# Fitting a nanobody to the helical face of a CdiI domain

The surface this nanobody covers is mostly helical, with a cluster of aspartates flanked by small nonpolar side chains and an arginine nearby. It belongs to a CdiI immunity protein domain-containing protein from Burkholderiales.

Target sequence: MPTIISKGQQQFPDLAAFIGGWFHQDFDIHGNSLEEVVAAFKAESDAALVAPLVDDIDAFLATGDEGMEERFQDIFRPDIIPTSFRPTTRAFLLAVREALVAGPG

Starting nanobody sequence: EVQLVESGGGLVQPGGSLTLSCAASGFTFSDYRMAWYRQAPGKKRELVAFIKRDGNTIYMDSVKGRFTISRDNAKNSVYLQMNSLRAEDTAVYYCAALEYFSLDLSWGQGTLVTVSS

Predicted complex (target, then binder):
């Protein structure tokens, strides 16, 4: 049977795939820190995937800070809550974004 | 310098329609994510719709199905088609531009939309 994708995941497909695939409850196979997990994603993925992911992060952040933790949980249903890595979901997403756009140069 | 100029606001009856436009200059328009925000009196400015560089769109639930954001990269313009307007849509509407490597928003001056009988 096909997997049902929530409406929120349809609006943020690259972020949903990233959270589900790289911050799964077995996330530590990719690294022990947020930055190590992002580095593993960048090393294993087509470089062209970074820009759409950043766009999804920016679109999600644009929905506002009020209720963001609940909104993130409702949309992405992550195994690991973002506050395991940073004090807030916003801080987690900003750290992921920074690691994604940080490159040679 | 990033410059954004909104137009198309006005007074409209409930159930009516308006098209907002935003003319952009001073940057490479195709590199920017664009959005419409609104601010009702006494409330925080809130996202209405967001359009990614590839043209894919995100809408807040309060406007989904009624509003359409679009962009025309050749004209350096972004639009908001507003249908089935309600009194709660009354606000100043702002065009915003978000550069890829930064979360800094550039804002227009805003255009007032009043939905009233």
């Amino acid at each position: 049977m096909p997997t049902i994708i929530s409406k929120g995941q349809q609006q943020f497909p690259d972020l949903a795939a990233f959270i589900g695939g790289w911050f799964h409850q077995d996330f530590d196979i990719h690294g022990n820190s947020l930055e190590e997990v992002v580095a593993a994603f960048k090393a294993e993925s087509d470089a062209a995937l970074v820009a759409p992911l950043v766009d999804d992060i920016d679109a999600f952040l644009a929905t506002g800070d009020e209720g963001m933790e609940e909104r993130f949980q409702d949309i992405f249903r992550p195994d690991i809550i973002p506050t395991s890595f940073r004090p807030t979901t916003r801080a987690f997403l900003l750290a992921v974004r920074e690691a994604l756009v940080a490159g040679p140069g | 310098e990033v410059q954004l100029v909104e137009s198309g606001g006005g007074l409209v009856q409930p159930g009516g329609s308006l098209t907002l436009s935003c003319a952009a200059s001073g940057f490479t328009f195709s590199d920017y994510r664009m959005a419409w925000y609104r601010q009702a009196p006494g409330k925080k400015r809130e996202l209405v719709a967001f359009i990614k560089r590839d043209g894919n769109t995100i809408y807040m639930d309060s406007v989904k199905g009624r509003f359409t954001i679009s962009r025309d990269n050749a004209k350096n313009s972004v639009y908001l088609q507003m249908n089935s307007l309600r009194a709660e849509d009354t606000a100043v509407y702002y065009c915003a531009a978000l550069e890829y490597f930064s979360l800094d928003l550039s804002w227009g001056q805003g255009t007032l939309v009043t939905v009233s009988s």

Residues are numbered sequentially along each chain, without an antibody numbering scheme. The structures here are modeled, so read every effect on binding as a prediction.

At the start, the nanobody's CDR1 and CDR2 loops bring positive charges to the target's D55, D56 and D58. CDR2 and the adjoining framework cover target Q11, F12, A59, A62 and T63, while CDR3 reaches target R97 and V101. Each design is made from the baseline, the best design so far, and compared with it.

## The aspartate helix and its edges

What happens when R33→V puts a small branched side chain in CDR1? Predicted affinity falls sharply. The binder's R33 lies against target D55 and D58 and forms salt bridges with both. Valine offers these carboxylates neither a charge nor a hydrogen bond, which may be why the design cannot be placed reliably on the target. The starting design remains the baseline.

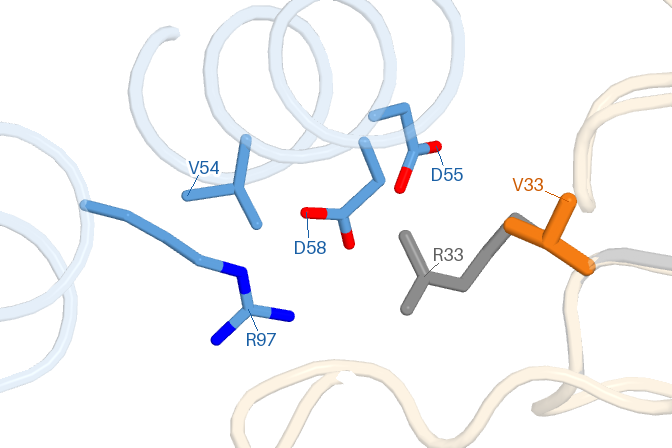
R33→V is laid onto the earlier design's pose, with the old side chain gray, the new one orange and target V54, D55, D58 and R97 blue. Throughout, dashed lines are the polar contacts of just the one model drawn; the text follows the consensus of the predictions, so the two can differ.

How does Y59→Q in CDR2 affect the design? Predicted affinity holds about steady, and the change is not kept. Binder Y59 hydrogen-bonds to target Q11 through its backbone, whereas glutamine only grazes that residue. Binder L103 also loses its contact with target L61, so neither interaction appears essential.

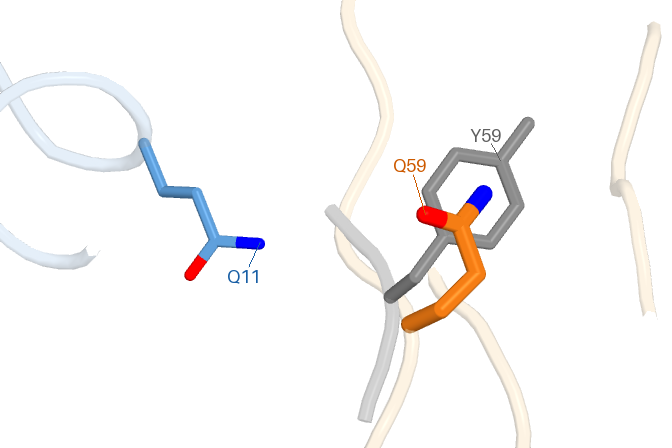
Y59→Q is shown beside target Q11.

What about F50→T, earlier in the same loop? This change is predicted to diminish binding greatly, and no dependable bound arrangement emerges. The ring of binder F50 rests on target D58, A59 and A62. Alanines leave a helix surface open to a broad side chain, and threonine is probably too small to cover it. F50 stays.

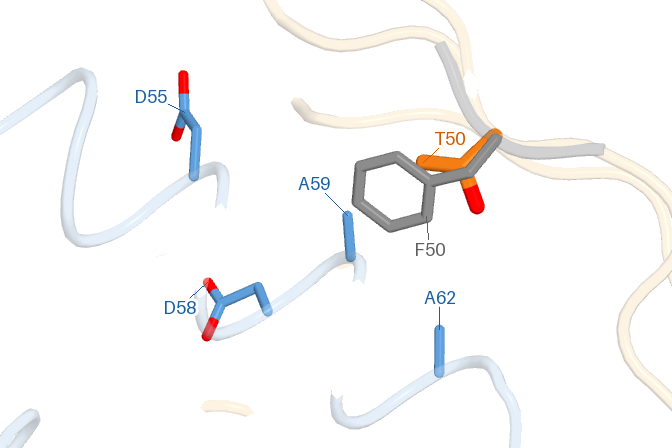
F50→T is overlaid on the earlier design's pose near target D55, D58, A59 and A62.

How does CDR3 respond to Y100→R? Predicted affinity decreases steeply, so the baseline stands. Binder Y100 sits against target A51, V54 and V101 and makes a backbone hydrogen bond to target R97. With arginine, the model finds no convincing complex. A charged group likely suits this nonpolar patch poorly, especially with a target arginine close by.

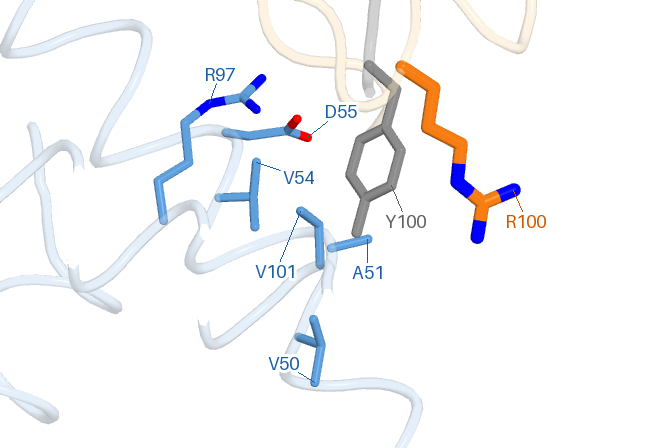
Y100→R appears among target V50, A51, V54, D55, R97 and V101.

Back in CDR1, what does R33→N do? Predicted affinity rises, and this design becomes the baseline. Asparagine trades the salt bridges to target D55 and D58 for a hydrogen bond to D55. Elsewhere, binder K52 stops packing against target D55, and binder L103 leaves target L61.

The old arginine carried a possible cost, because its positive charge sat close to target R97. A reading that fits both valine and asparagine is that this position needs a polar partner for D55 and does best when that partner is neutral.

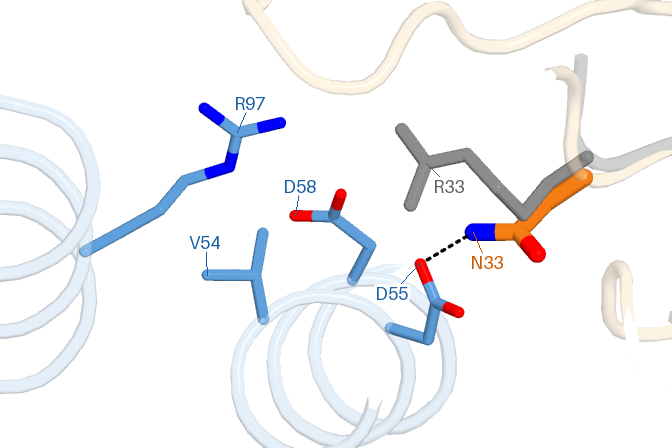
R33→N is drawn with target V54, D55, D58 and R97.

## Where the loops meet charged and nonpolar patches

What follows from pairing L98→R with F101→G in CDR3? The pair is predicted to diminish binding and is dropped. Binder R98 still lies against target D58, as leucine does, but brings positive charge near target R97. Binder G101 only brushes target R97 and V101, where the phenylalanine ring packed against V101. Binder Y100 also loses its contact with V101 and its backbone bond to R97. Repulsion, a looser loop or both could be responsible.

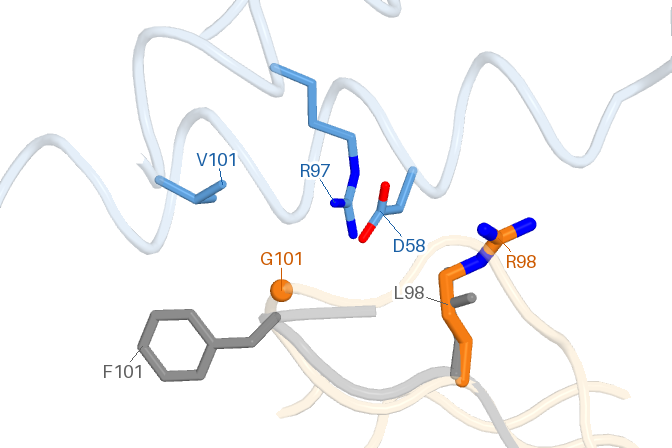
L98→R and F101→G are shown with target D58, R97 and V101.

How does a design fare with N33→V in CDR1 and L103→F in CDR3? Its predicted affinity falls far below the baseline's, and neither change is kept. In the baseline, binder N33 bonds to target D55 and binder L103 rests on target L94 and R97. The new design has no trustworthy placement. Valine at 33 has already fared badly alone, so this result says little about phenylalanine at 103.

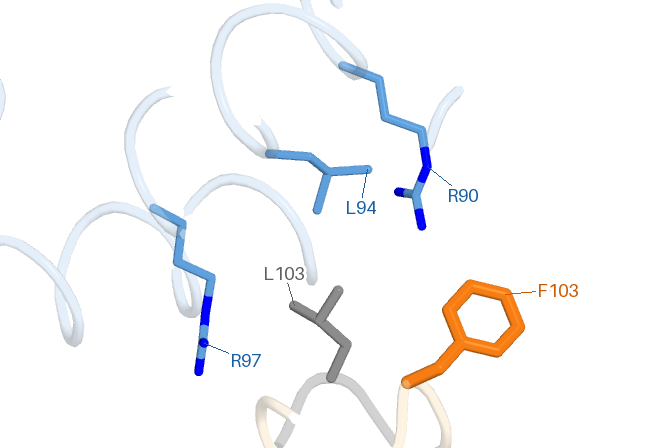
L103→F is laid onto the earlier design's pose beside target R90, L94 and R97.

What if CDR2 takes R53→F and Y59→K together? Predicted affinity decreases greatly, leaving the baseline as it is and the design's position on the target uncertain. Binder R53 forms a salt bridge with target D55 that phenylalanine cannot make, while binder Y59 now hardly reaches target Q11. The missing bridge is the likelier cause, though the pair does not isolate it.

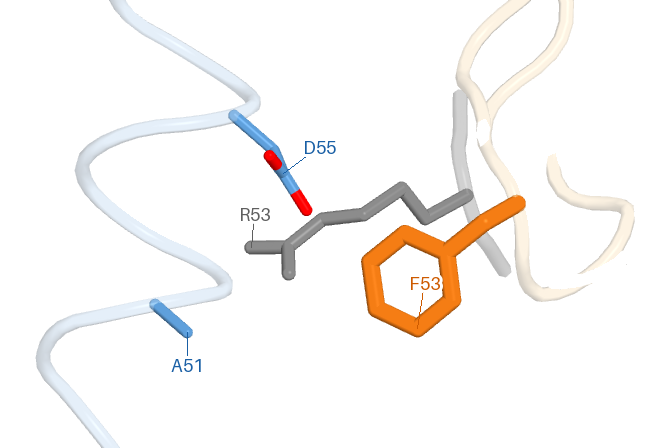
R53→F is shown near target A51 and D55.

Where do N33→K in CDR1 and S102→E in CDR3 lead? Predicted affinity falls, and both are set aside. Binder K33 restores the salt bridges to target D55 and D58, along with the positive charge near target R97. Binder E102 keeps serine's backbone bond to R97, while binder L103 loses contact with target L94. The result agrees with a preference for a neutral polar residue at 33, although the glutamate may contribute.

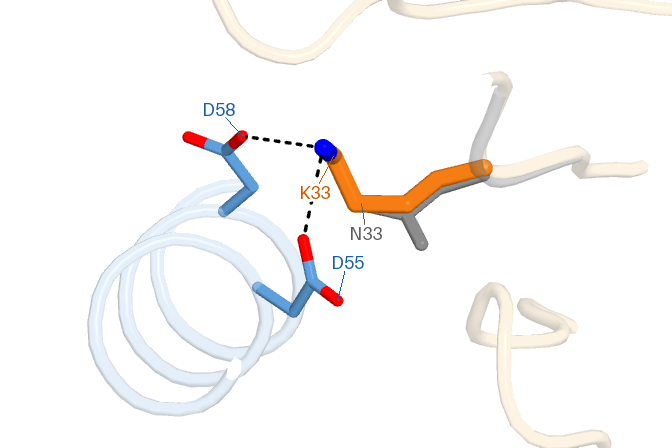
N33→K is drawn beside target D55 and D58.

What is the effect of I58→F in CDR2 combined with Y100→N in CDR3? Together they are predicted to diminish binding severely, and neither carries forward. Binder I58 fits against target Q11, F12 and A59, and binder Y100 covers target A51, V54 and V101. Phenylalanine might crowd the first site and asparagine might leave the second bare, but there is no reliable complex to show either.

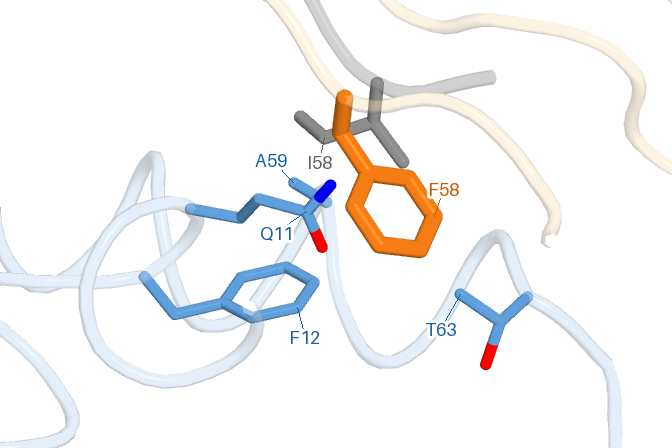
I58→F appears with target Q11, F12, A59 and T63.

## CDR3 and the surface around target R97

What does Y100→D do on its own? Predicted affinity decreases, so tyrosine stays. Binder D100 makes only glancing contact with target R97, giving up the backbone bond and the packing on target A51, V54 and V101. Binder L103 also slips off target L94. Since side chains of either charge do worse here, the patch seems to favor the ring's broad, uncharged surface.

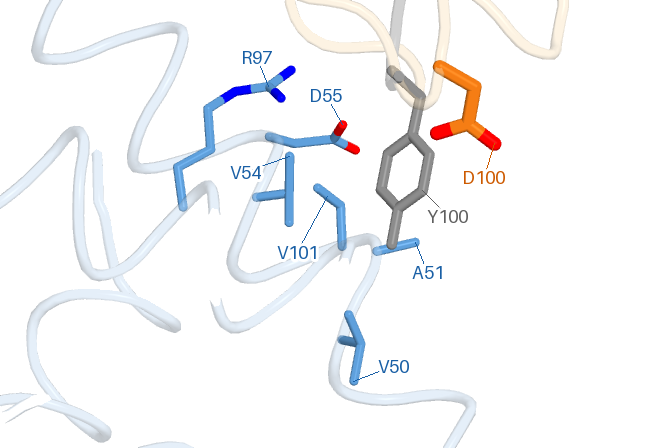
Y100→D is shown among target V50, A51, V54, D55, R97 and V101.

How does the loop take L103→P? This change is predicted to boost binding, and it joins N33 in the baseline. Binder P103 rests on target L94 and R97 just as leucine does, so the contacts do not explain the gain. Proline restricts the backbone and may help hold CDR3 in its bound shape.

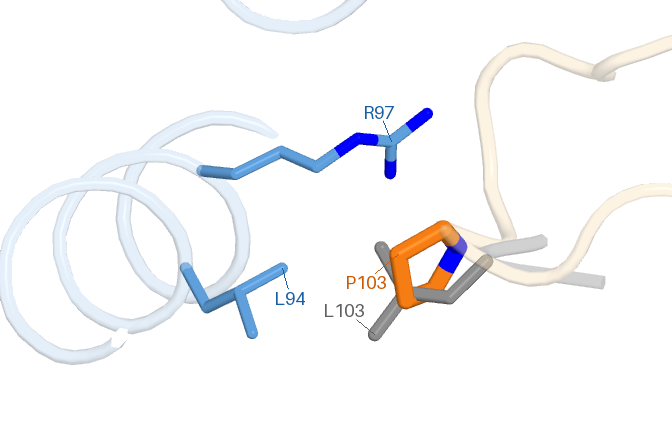
L103→P is drawn against target L94 and R97.

What comes of adding a hydroxyl to CDR3 through F101→Y? Predicted affinity is essentially unchanged, and phenylalanine remains. In this baseline binder F101 only skims target R97 and V101, and tyrosine does the same. The hydroxyl apparently finds no partner.

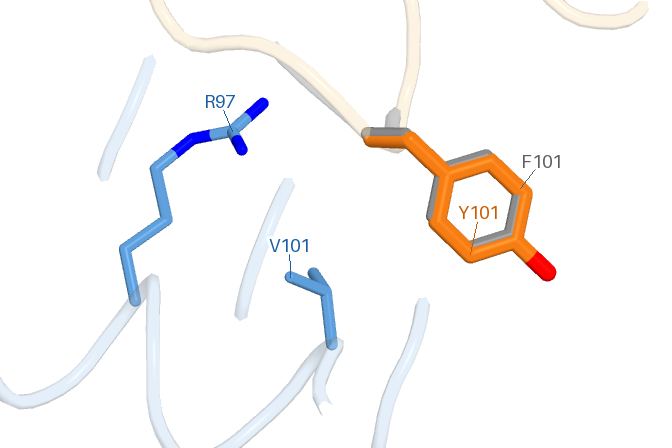
F101→Y appears beside target R97 and V101.

## CDR2 and CDR3 around the aspartates

How do R53→F and Y59→I behave together in CDR2? Predicted affinity falls steeply, and the pair is discarded. The baseline's R53 packs against target D55 and forms a salt bridge with it, while its Y59 scarcely meets target Q11. The new design settles into no clear binding position. Both designs carrying F53 fare badly, which points toward that change, though each also alters position 59.

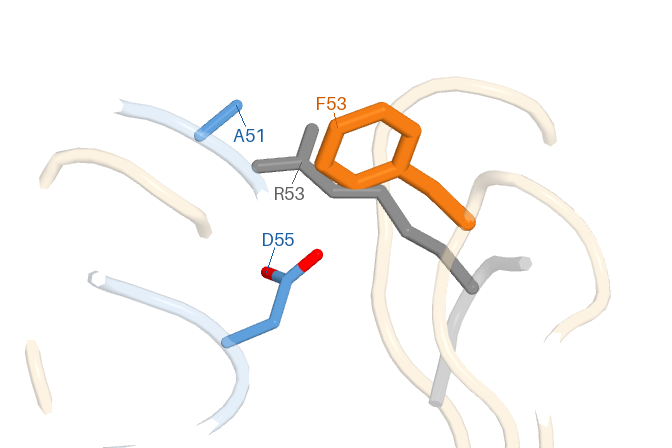
R53→F is drawn with target A51 and D55.

What happens with L98→Y and L105→P, both in CDR3? Predicted affinity increases, and both enter the baseline. Binder Y98 lies against target D58 as leucine does, and binder position 105 has no lasting target contact before or after. The ring may cover D58 more fully, or the proline may steady the base of the loop. The contacts cannot assign the credit.

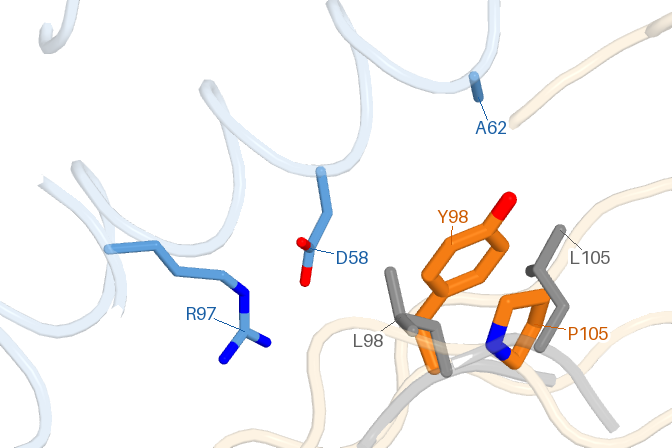
L98→Y and L105→P are shown with target D58, A62 and R97.

Where does S102→N in CDR3 leave the design? Predicted affinity stays about level, so serine is retained. Either residue bonds to target R97 through its backbone, which may explain why the side chain matters little. Binder F101 gains packing against target V101, with no evident benefit.

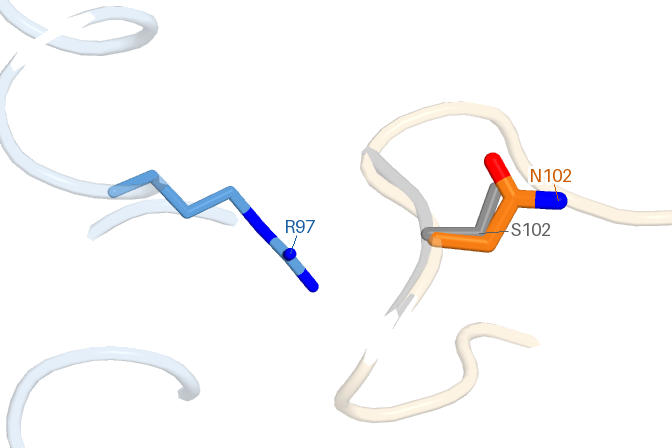
S102→N appears next to target R97.

What does trimming CDR2 with I58→V do? It leaves predicted affinity much the same, and the baseline keeps isoleucine. Both side chains rest against target Q11 and F12. Valine is also branched and nonpolar, and isoleucine's extra carbon seems to add little.

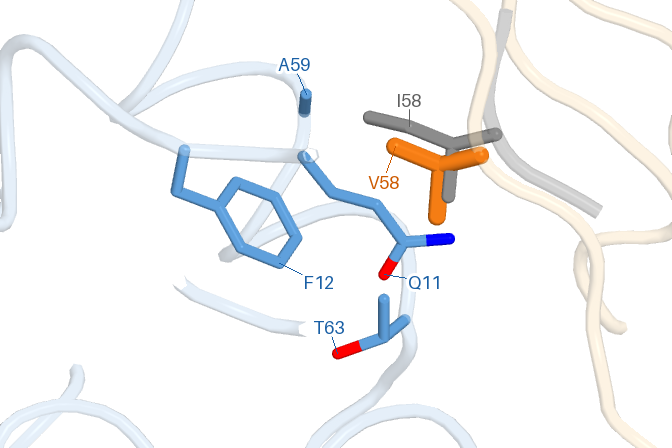
I58→V is drawn with target Q11, F12, A59 and T63.

How does the target receive N33→R in CDR1 together with Y98→R in CDR3? Predicted affinity decreases sharply, and neither change is adopted. Binder R33 replaces asparagine's hydrogen bond with salt bridges to target D55 and D58, again close to target R97. Binder R98 touches target A62 as well as D58. Binder Y37 gains a hydrogen bond to the backbone of A62 and binder F101 packs against target V101, while binder M60 loses target T63.

The interface looks richer, yet the design does worse. Repulsion from R97 and the cost of stripping water from the arginines may outweigh the added contacts.

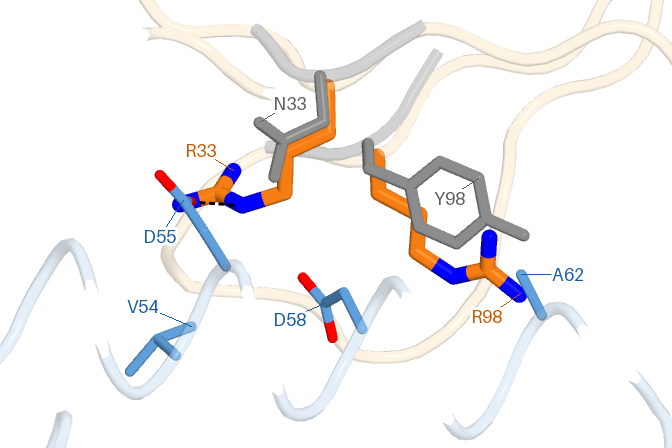
N33→R and Y98→R are shown with target V54, D55, D58 and A62.

What results from R53→K and Y59→T in CDR2? Predicted affinity hardly moves, and the baseline is unchanged. Binder K53 keeps the salt bridge to target D55 and packs against it, while binder T59, like tyrosine, only grazes target Q11. Set beside the phenylalanine designs, this suggests that positive charge is what matters at 53.

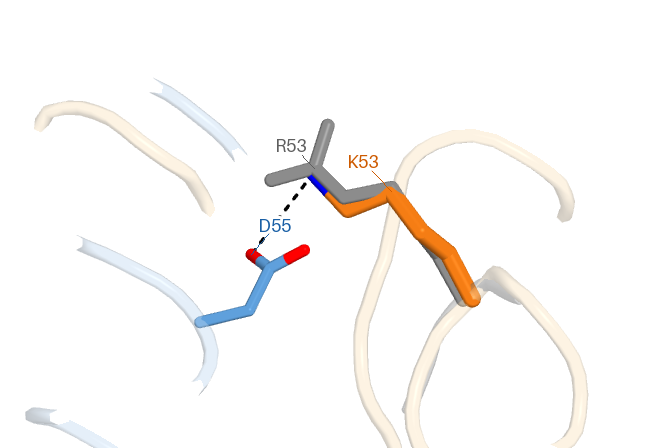
R53→K appears beside target D55.

## The whole interface

The best design carries R33→N, L98→Y, L103→P and L105→P. Its predicted affinity is far higher than that of the starting nanobody, and its interface is modeled with confidence.

Final nanobody sequence: EVQLVESGGGLVQPGGSLTLSCAASGFTFSDYNMAWYRQAPGKKRELVAFIKRDGNTIYMDSVKGRFTISRDNAKNSVYLQMNSLRAEDTAVYYCAAYEYFSPDPSWGQGTLVTVSS

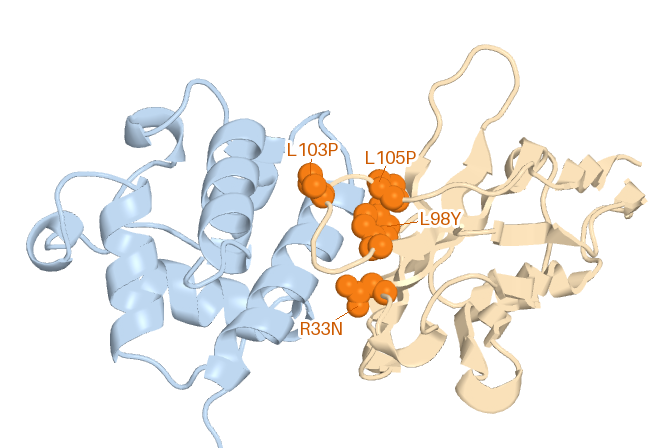
The final complex shows the target in pale blue and the binder in pale orange, with side chains that differ from the start as orange spheres.

At the target's aspartates, the predictions favor carefully placed charge. Binder position 53 appears to need arginine or lysine for target D55, and binder K52, never varied, pairs with target D56. Binder position 33 does best with neutral asparagine bonding to D55.

On the nonpolar surfaces, they favor aromatic rings: binder F50 over target D58, A59 and A62, and binder Y100 over target A51, V54 and V101. Isoleucine or valine serves at binder position 58, against target Q11 and F12. The unvaried framework residues L47 and M60 cover the area around target A62 and T63.

In CDR3, they favor a loop that bonds to target R97 through the backbone of binder E99, Y100 and S102, with P103 against target L94 and R97. Binder Y98 and P105 are supported only as a pair. Binder positions 59, 101 and 102 tolerate some substitutions.

The predictions argue against valine or a positive side chain at binder position 33, a small residue in place of F50, and either charge in place of Y100. On evidence from paired changes alone, they also disfavor phenylalanine at 53 and arginine at 98. Although this surface is acidic, the models favor keeping the binder's positive charges away from target R97.